# Editing an antibody against an HxlR-type helix-turn-helix protein

The surface this antibody Fv covers is built from helices, a short loop and neighbouring strands, and mixes hydrophobic side chains with charged ones. It belongs to the target, an HTH hxlR-type domain-containing protein. Every structure and outcome here is a computed prediction, unverified by experiment.

Target sequence: MNQSDICPRFEKAVELLSKRWVALIVFQLLSSPQRFSEIEAALTNLSGRVLSERLKELEAAGIVKREVFAETPVRIEYSLTDMGRSLAPVFEEISKWSTEWITLES

Starting antibody: VH: EVQLQQSGPELVKPGASVKISCKASGYSFTLSNMNWVKQSHGKNLEWIGLIYPITDYTRYNQKFKGKATLTVDKSSRTAYMELLSLTSEDSAVYYCARFDILSGGLAVWGAGTTVTVSS VL: DIQMTQTTSSLSASLGDRVTISCRASQDIRNYLHWYQQKPDGTVNLLIFYASRLHSGVPSRFSGSGSGTDYSLTISNLEQEDIATYFCQQTYSSSATFGGGTKLEIK

Computed backbone of the complex, before any changes:
Amino acid sequence: MNQSDICPRFEKAVELLSKRWVALIVFQLLSSPQRFSEIEAALTNLSGRVLSERLKELEAAGIVKREVFAETPVRIEYSLTDMGRSLAPVFEEISKWSTEWITLES
Amino acid sequence: EVQLQQSGPELVKPGASVKISCKASGYSFTLSNMNWVKQSHGKNLEWIGLIYPITDYTRYNQKFKGKATLTVDKSSRTAYMELLSLTSEDSAVYYCARFDILSGGLAVWGAGTTVTVSS
Amino acid sequence: DIQMTQTTSSLSASLGDRVTISCRASQDIRNYLHWYQQKPDGTVNLLIFYASRLHSGVPSRFSGSGSGTDYSLTISNLEQEDIATYFCQQTYSSSATFGGGTKLEIK
């Protein structure tokens, strides 16, 4: 193996976490389970189509869980799995690093 | 090392409004939501609501809709809560508390602001 | 709203004791349950989050357990500094709620 090879697991993680809105969706769900409309309202510049696409990707990755509760009316909730909650320290370190080093020119 | 500094005690008349502040230091203000909690008679804690500074999104306990208004000033790293149409029922200690993404709970609390509504 | 009940409002114990404080939710809260300590001077500290996880810097004599609707905070080897009121909080629903609190006193 040469030094330029990136571990497939690390490469897959970076690809997923770098997608637009992923970090903010995870941040919303760290506080509580939420319905689609609650996540959408909290992330005002995120379209419902993009939110739906991101939630499906996060569910497929095992980060988000979608649950259907047999109530009247039916309740659908999104929440973090244990895998998803374990991203909290990862995003905290990214936040700390970016606060120190990233400059915004506007 | 994160601290929340709340404004001082308020003595107000029934029917008036009051705006109390909560200034954050040490940690990024915009990455975490700020919560407000009412404590009546030194015992009962009631969650009032939260504000997410990055989007100005607010969420309220239904009981406090129309009573409390949450705002932020990002430049001064200060959260505000305004209480409207005050009555004796609003006399309490009001805390700001910061959501902690590592724990999922309220890890940092202000010292509280006593509001006394005299009638 | 999800109601949180701490049936014991006041508890007396001796130094070195093990005490358990109970908290019940009106419905399943999926371990979205946190424990707070309010000291007599009003200072509030997070102790336990997500039902059983110890917050950073909290002494290991504090522990949390439970699931579903029934949760407990246990303080082993009670110390003078543990005199406080203890609150549970659920964050499962969009409108968080606190229990009524349990005041711990030393005999």

Numbering runs sequentially along each chain. Each variant is made from, and compared with, the best design so far, called the parent.

## Heavy-chain p.Leu102Glu / light-chain p.Arg53His

Q: Heavy-chain Leu102 rests on target Ala88, Pro89 and Glu92, while light-chain Arg53 grazes target Asp82. Is there any binding benefit from p.Leu102Glu/p.Arg53His?

A: None; the pair is a predicted liability. Glu102 only brushes the target, His53 makes no lasting contact, and heavy-chain Ile101 leaves target Leu30. A carboxylate probably suits neither the nonpolar patch nor nearby Glu92, though either edit could be responsible.

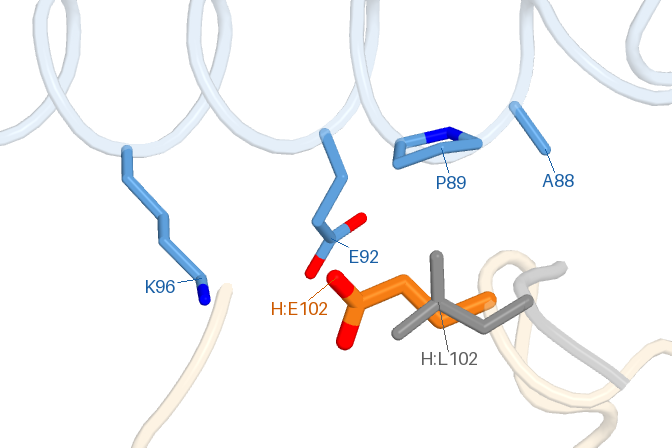
Heavy-chain p.Leu102Glu near target Ala88, Pro89 and Glu92, with the old side chain gray, the new one orange and target residues blue. Dashes in these pictures mark polar contacts in a single prediction; the discussion ignores those that don't recur across predictions.

## Heavy-chain p.Asn33Ile/p.Ile101Leu

Q: Heavy-chain Asn33 skims target Ser31, and Ile101 lies against target Phe27, Leu30 and Glu92. Might this variant be expected to bind more poorly?

A: No; it should bind better, and becomes the parent. Ile33 packs against Leu30, and Leu101 shifts to target Ala88 and Glu92. Heavy-chain Tyr52 gains a hydrogen bond to the target's Gln28 backbone and heavy-chain Arg98 a salt bridge to Glu92, while some other contacts lapse. Better hydrophobic fit may explain the gain, but the edits share the credit.

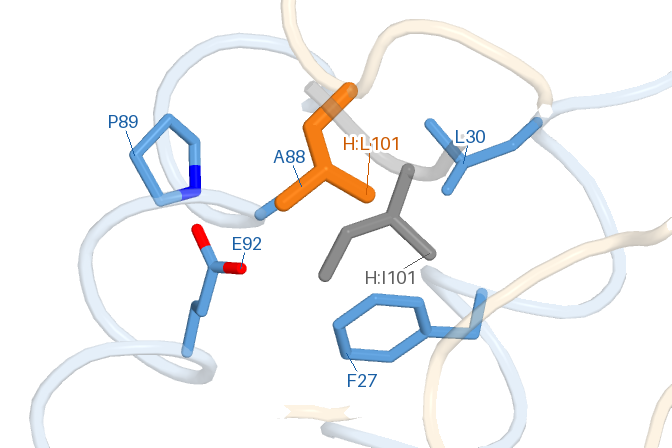
Heavy-chain p.Ile101Leu with target Phe27, Leu30, Ala88 and Glu92.

## Light-chain p.Tyr50Lys/p.Tyr92Phe

Q: Light-chain Tyr50 packs and hydrogen-bonds with target Arg85. Light-chain Tyr92 covers target Pro33 and hydrogen-bonds to target Arg75 and Glu77. Is it correct to say that this variant outperforms the parent?

A: No; it is predicted to underperform. Lys50 finds no stable partner, and Phe92 keeps Pro33 but lacks the hydrogen-bonding hydroxyl. A positive charge near Arg85 may be unwelcome, although the two effects cannot be separated.

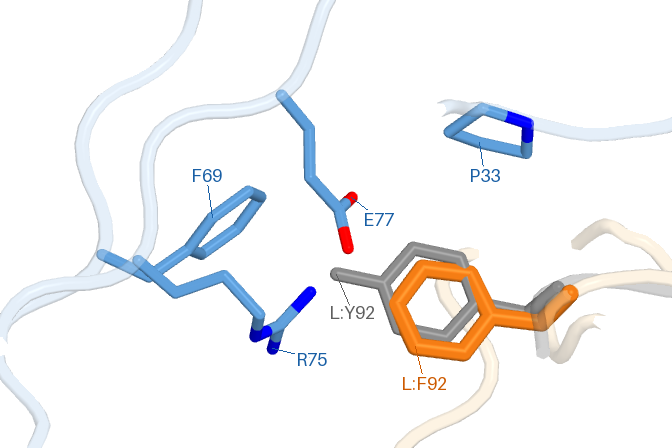
Light-chain p.Tyr92Phe with target Pro33, Arg75 and Glu77.

## Heavy-chain p.Tyr27Trp / light-chain p.Tyr92Thr

Q: Heavy-chain Tyr27 leans on target Lys96, and light-chain Tyr92 meets target Pro33, Arg75 and Glu77. Does p.Tyr27Trp/p.Tyr92Thr bring any binding benefit?

A: No predicted benefit, no harm, so the parent stays. Trp27 settles on target Glu92, whose salt bridge with heavy-chain Arg98 disappears. Thr92 hardly reaches Pro33, but light-chain Arg30 now pairs with Glu77, close to like-charged Arg75. Gains may offset losses, or Tyr92's hydrogen bonds may be dispensable.

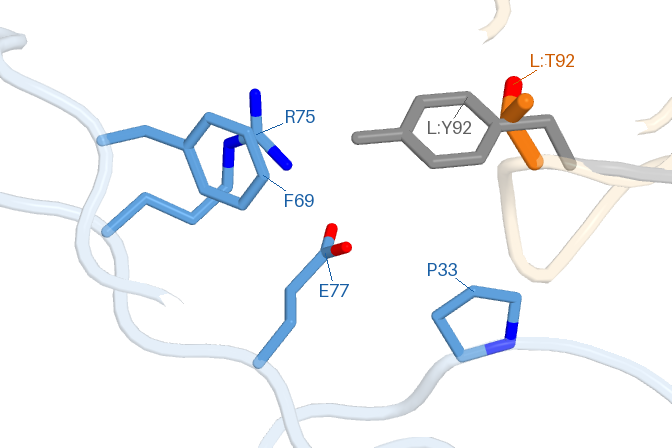
Light-chain p.Tyr92Thr with target Pro33, Arg75 and Glu77.

## Heavy-chain p.Gly104Ser

Q: Heavy-chain Gly104 makes glancing contact with target Arg85. Might serine be expected to weaken binding?

A: No; binding should be similar, and the parent is kept. Ser104 merely brushes target Leu30, so there seems to be room for a small, neutral side chain but little reward.

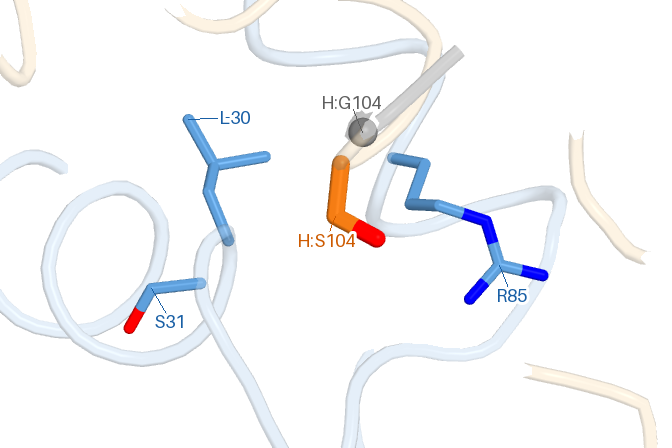
Heavy-chain p.Gly104Ser with target Leu30, Ser31 and Arg85.

## Heavy-chain p.Tyr57Ile

Q: Heavy-chain Tyr57, in CDR-H2, lies across target Gln28 and Ala42. Does the isoleucine variant outperform the parent?

A: No; it is predicted to underperform by a wide margin. Ile57 retains Ala42 but loses Gln28. A shorter, branched side chain probably cannot cover this surface as a flat ring does.

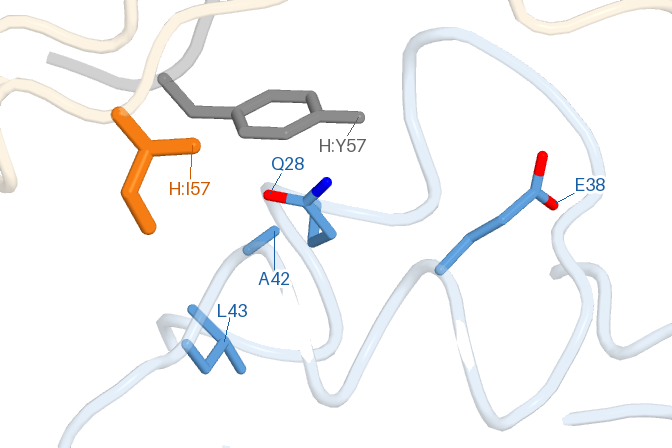
Heavy-chain p.Tyr57Ile with target Gln28, Glu38 and Ala42.

## Heavy-chain p.Phe99Leu

Q: Heavy-chain Phe99, in CDR-H3, presses on target Leu30 and Ser31. Any binding benefit from leucine?

A: Yes, a predicted benefit, and this becomes the parent. Leu99 keeps only Ser31, but heavy-chain Leu101 takes up Leu30 and heavy-chain Thr55 reaches target Leu24. The smaller residue may let its neighbours seat better. The gain comes even though light-chain Tyr50 lets go of target Arg85.

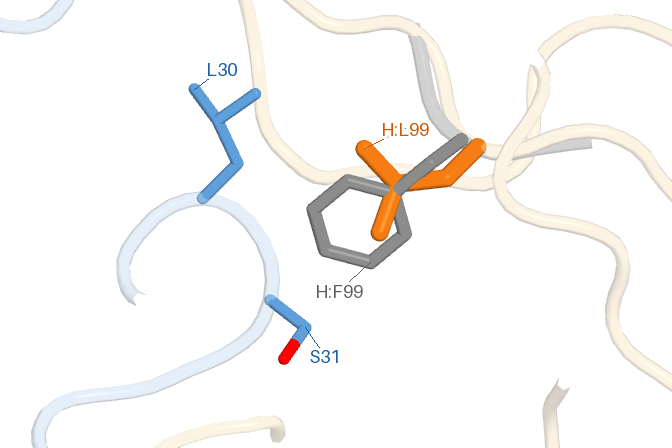
Heavy-chain p.Phe99Leu with target Leu30 and Ser31.

## Heavy-chain p.Pro53Thr

Q: Heavy-chain Pro53, in CDR-H2, has no persistent contact with the target. Might the threonine variant be expected to bind more poorly?

A: No; it should bind better, and is carried forward. Thr53 also stays off the target, but heavy-chain Tyr57 now packs and hydrogen-bonds with target Glu38, and heavy-chain Arg59 forms a salt bridge to it. Heavy-chain Ile33 and Thr55 release target Leu30 and Leu24, respectively. The effect looks indirect: removing proline's backbone constraint may let the loop resettle.

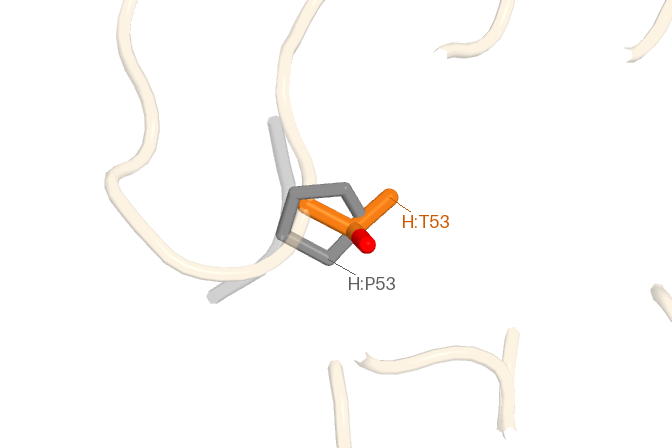
Heavy-chain p.Pro53Thr, with no target residue close enough to draw.

## Heavy-chain p.Arg98Ser/p.Gly104Asp

Q: Heavy-chain Arg98 forms a salt bridge with target Glu92, and Gly104 grazes target Leu30 and Arg85. Is it fair to say that this variant outperforms the parent?

A: No; its predicted binding is far poorer. Ser98 loses touch with the target, Asp104 gains a salt bridge to Arg85, and surrounding packing rearranges. The Glu92 bridge vanished earlier without net harm, so its loss may not be the whole story. Either edit could also disturb the shape of CDR-H3.

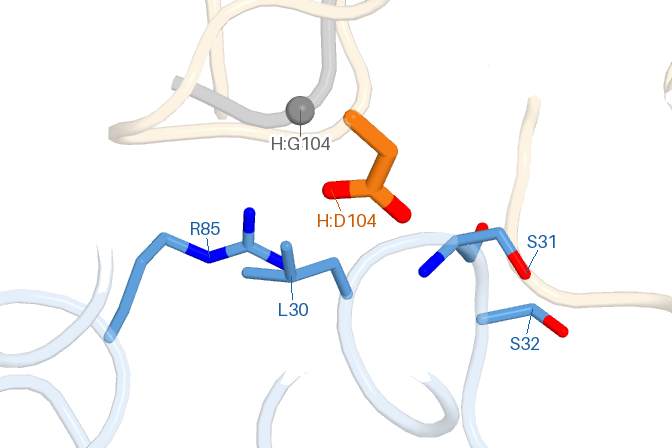
Heavy-chain p.Gly104Asp with target Leu30, Ser31 and Arg85.

## Heavy-chain p.Ser28Tyr/p.Leu102Val

Q: Heavy-chain Ser28 hydrogen-bonds to target Ser95, and Leu102 sits on target Pro89. Does this pair offer any binding benefit?

A: Neither benefit nor harm is predicted, so the parent stands. Tyr28 trades the hydrogen bond for packing against target Lys96. Val102 keeps Pro89 and adds a backbone hydrogen bond to target Arg85. Unlike glutamate, valine preserves the nonpolar character that this spot seems to prefer.

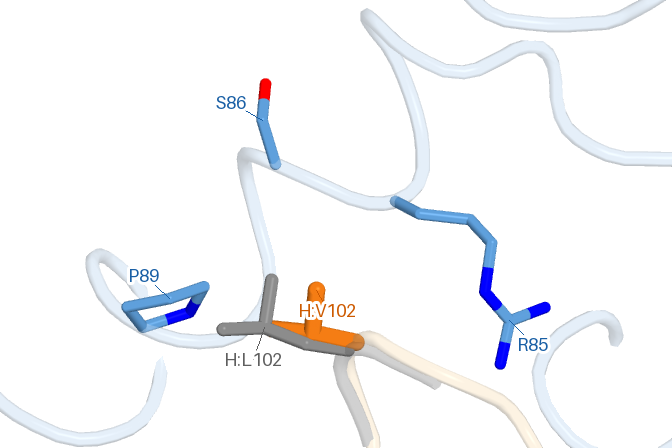
Heavy-chain p.Leu102Val with target Arg85, Ser86 and Pro89.

## Light-chain p.Tyr32Thr

Q: Light-chain Tyr32, in CDR-L1, rests against target Pro33. Might threonine be expected to bind more poorly?

A: Yes, poorer binding is expected. Thr32 makes no steady contact, and light-chain Arg30 and Tyr92 lose their packing on target Phe69 and Glu77, respectively. Aromatic rings pair well with proline, and this one probably steadies its neighbours too.

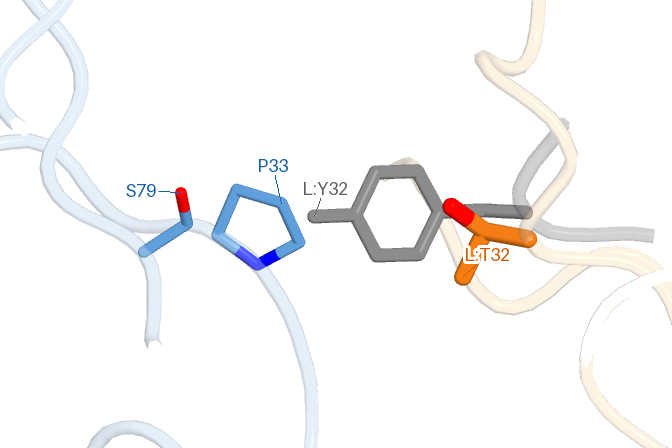
Light-chain p.Tyr32Thr with target Pro33 and Ser79.

## Heavy-chain p.Leu99Phe / light-chain p.Thr91Asn

Q: Heavy-chain Leu99 touches target Ser31, and light-chain Thr91 skims target Ser31, Ser32 and Pro33. Does this variant outperform the parent?

A: No; it underperforms in the prediction. Phe99 regains target Leu30 and Asn91 skims the same residues, while heavy-chain Tyr57 loses target Glu38. The result fits the earlier preference for leucine at 99, though Asn91 may contribute.

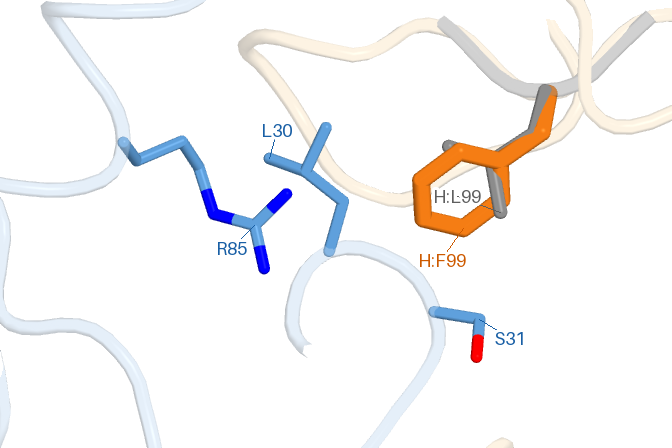
Heavy-chain p.Leu99Phe with target Leu30, Ser31 and Arg85.

## Heavy-chain p.Tyr57Phe

Q: Heavy-chain Tyr57 now packs against target Glu38 and Ala42 and hydrogen-bonds to Glu38. Is there any binding benefit from phenylalanine?

A: No benefit and no harm are predicted, and tyrosine stays. Phe57 holds Ala42, while both it and heavy-chain Arg59 lose Glu38. Set beside the isoleucine variant, this suggests that the ring matters more than the hydroxyl, and that the Glu38 contacts alone do not explain the gain from p.Pro53Thr.

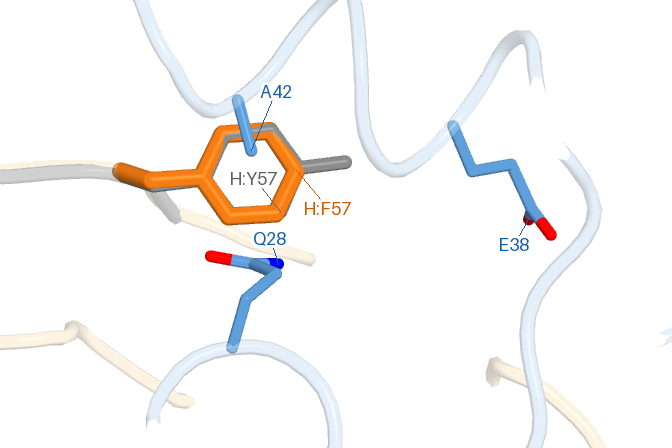
Heavy-chain p.Tyr57Phe with target Gln28, Glu38 and Ala42.

## Light-chain p.Ser93Tyr

Q: Light-chain Ser93, in CDR-L3, only just reaches target Ser32. Might tyrosine be expected to weaken binding?

A: No; binding should be similar, and the parent is retained. Tyr93 finds no lasting partner, so its extra bulk probably lies outside the interface.

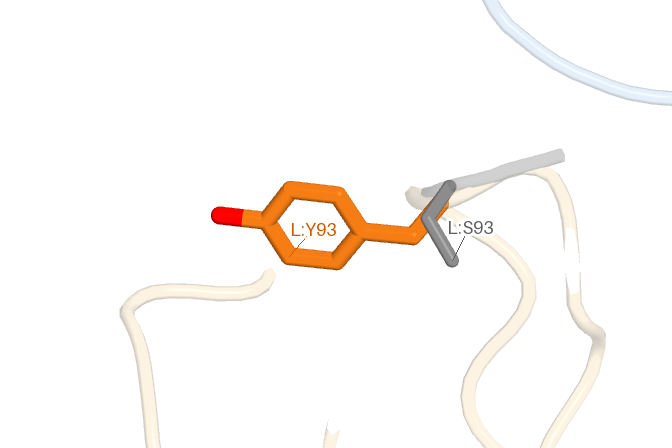
Light-chain p.Ser93Tyr, with no target residue near enough to show.

## Heavy-chain p.Ser28Thr

Q: Heavy-chain Ser28 hydrogen-bonds to target Ser95. Is it correct to say that the threonine variant outperforms the parent?

A: No; predicted performance is on par, and serine stays. Thr28 gives up the bond and grazes target Glu92, while heavy-chain Tyr27 picks up target Lys96. As with tyrosine here, the hydrogen bond appears replaceable.

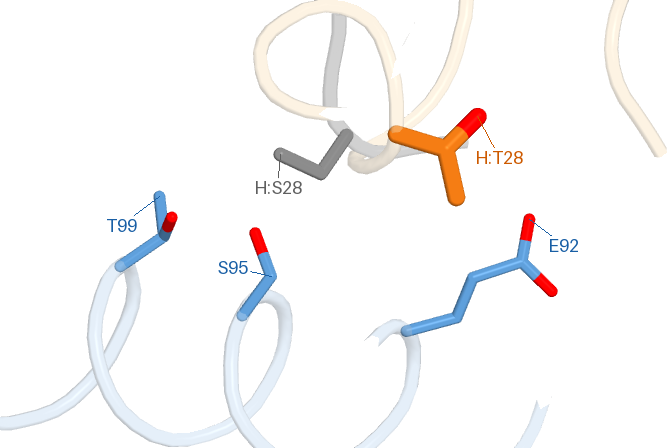
Heavy-chain p.Ser28Thr with target Glu92, Ser95 and Thr99.

## What this target wants from a binder

The best design carries heavy-chain p.Asn33Ile/p.Pro53Thr/p.Phe99Leu/p.Ile101Leu with an unchanged light chain. It is predicted to bind far better than the starting antibody, with a confidently modelled interface.

Final antibody: VH: EVQLQQSGPELVKPGASVKISCKASGYSFTLSIMNWVKQSHGKNLEWIGLIYTITDYTRYNQKFKGKATLTVDKSSRTAYMELLSLTSEDSAVYYCARLDLLSGGLAVWGAGTTVTVSS VL: DIQMTQTTSSLSASLGDRVTISCRASQDIRNYLHWYQQKPDGTVNLLIFYASRLHSGVPSRFSGSGSGTDYSLTISNLEQEDIATYFCQQTYSSSATFGGGTKLEIK

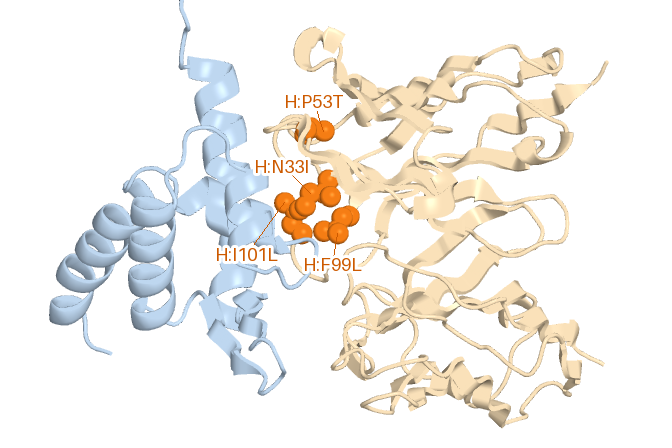
The final complex, with the target pale blue, the binder pale orange and side chains that differ from the start as orange spheres.

The predictions favor aliphatic side chains over the target's helical patch around Phe27, Leu30, Ala88 and Pro89, supplied by heavy-chain Leu31, Ile33, Ile54, Leu101 and Leu102. They prefer leucine to phenylalanine at heavy-chain 99, and threonine to proline at heavy-chain 53. They also favor aromatic rings at heavy-chain 57, over target Ala42, and light-chain 32, over target Pro33.

Arginines at heavy-chain 59 and 98 and light-chain 30 and 53 pair with target Glu38, Glu92, Glu67 and Asp82, respectively, though no variant shows any one bridge to be essential. Heavy-chain 28 and light-chain 93 appear tolerant.

The clearest predicted thing to avoid is exchanging the ring at heavy-chain 57 or light-chain 32 for a small, branched side chain. Paired edits also caution against acids at heavy-chain 102 or 104, lysine at light-chain 50, and removing heavy-chain Arg98.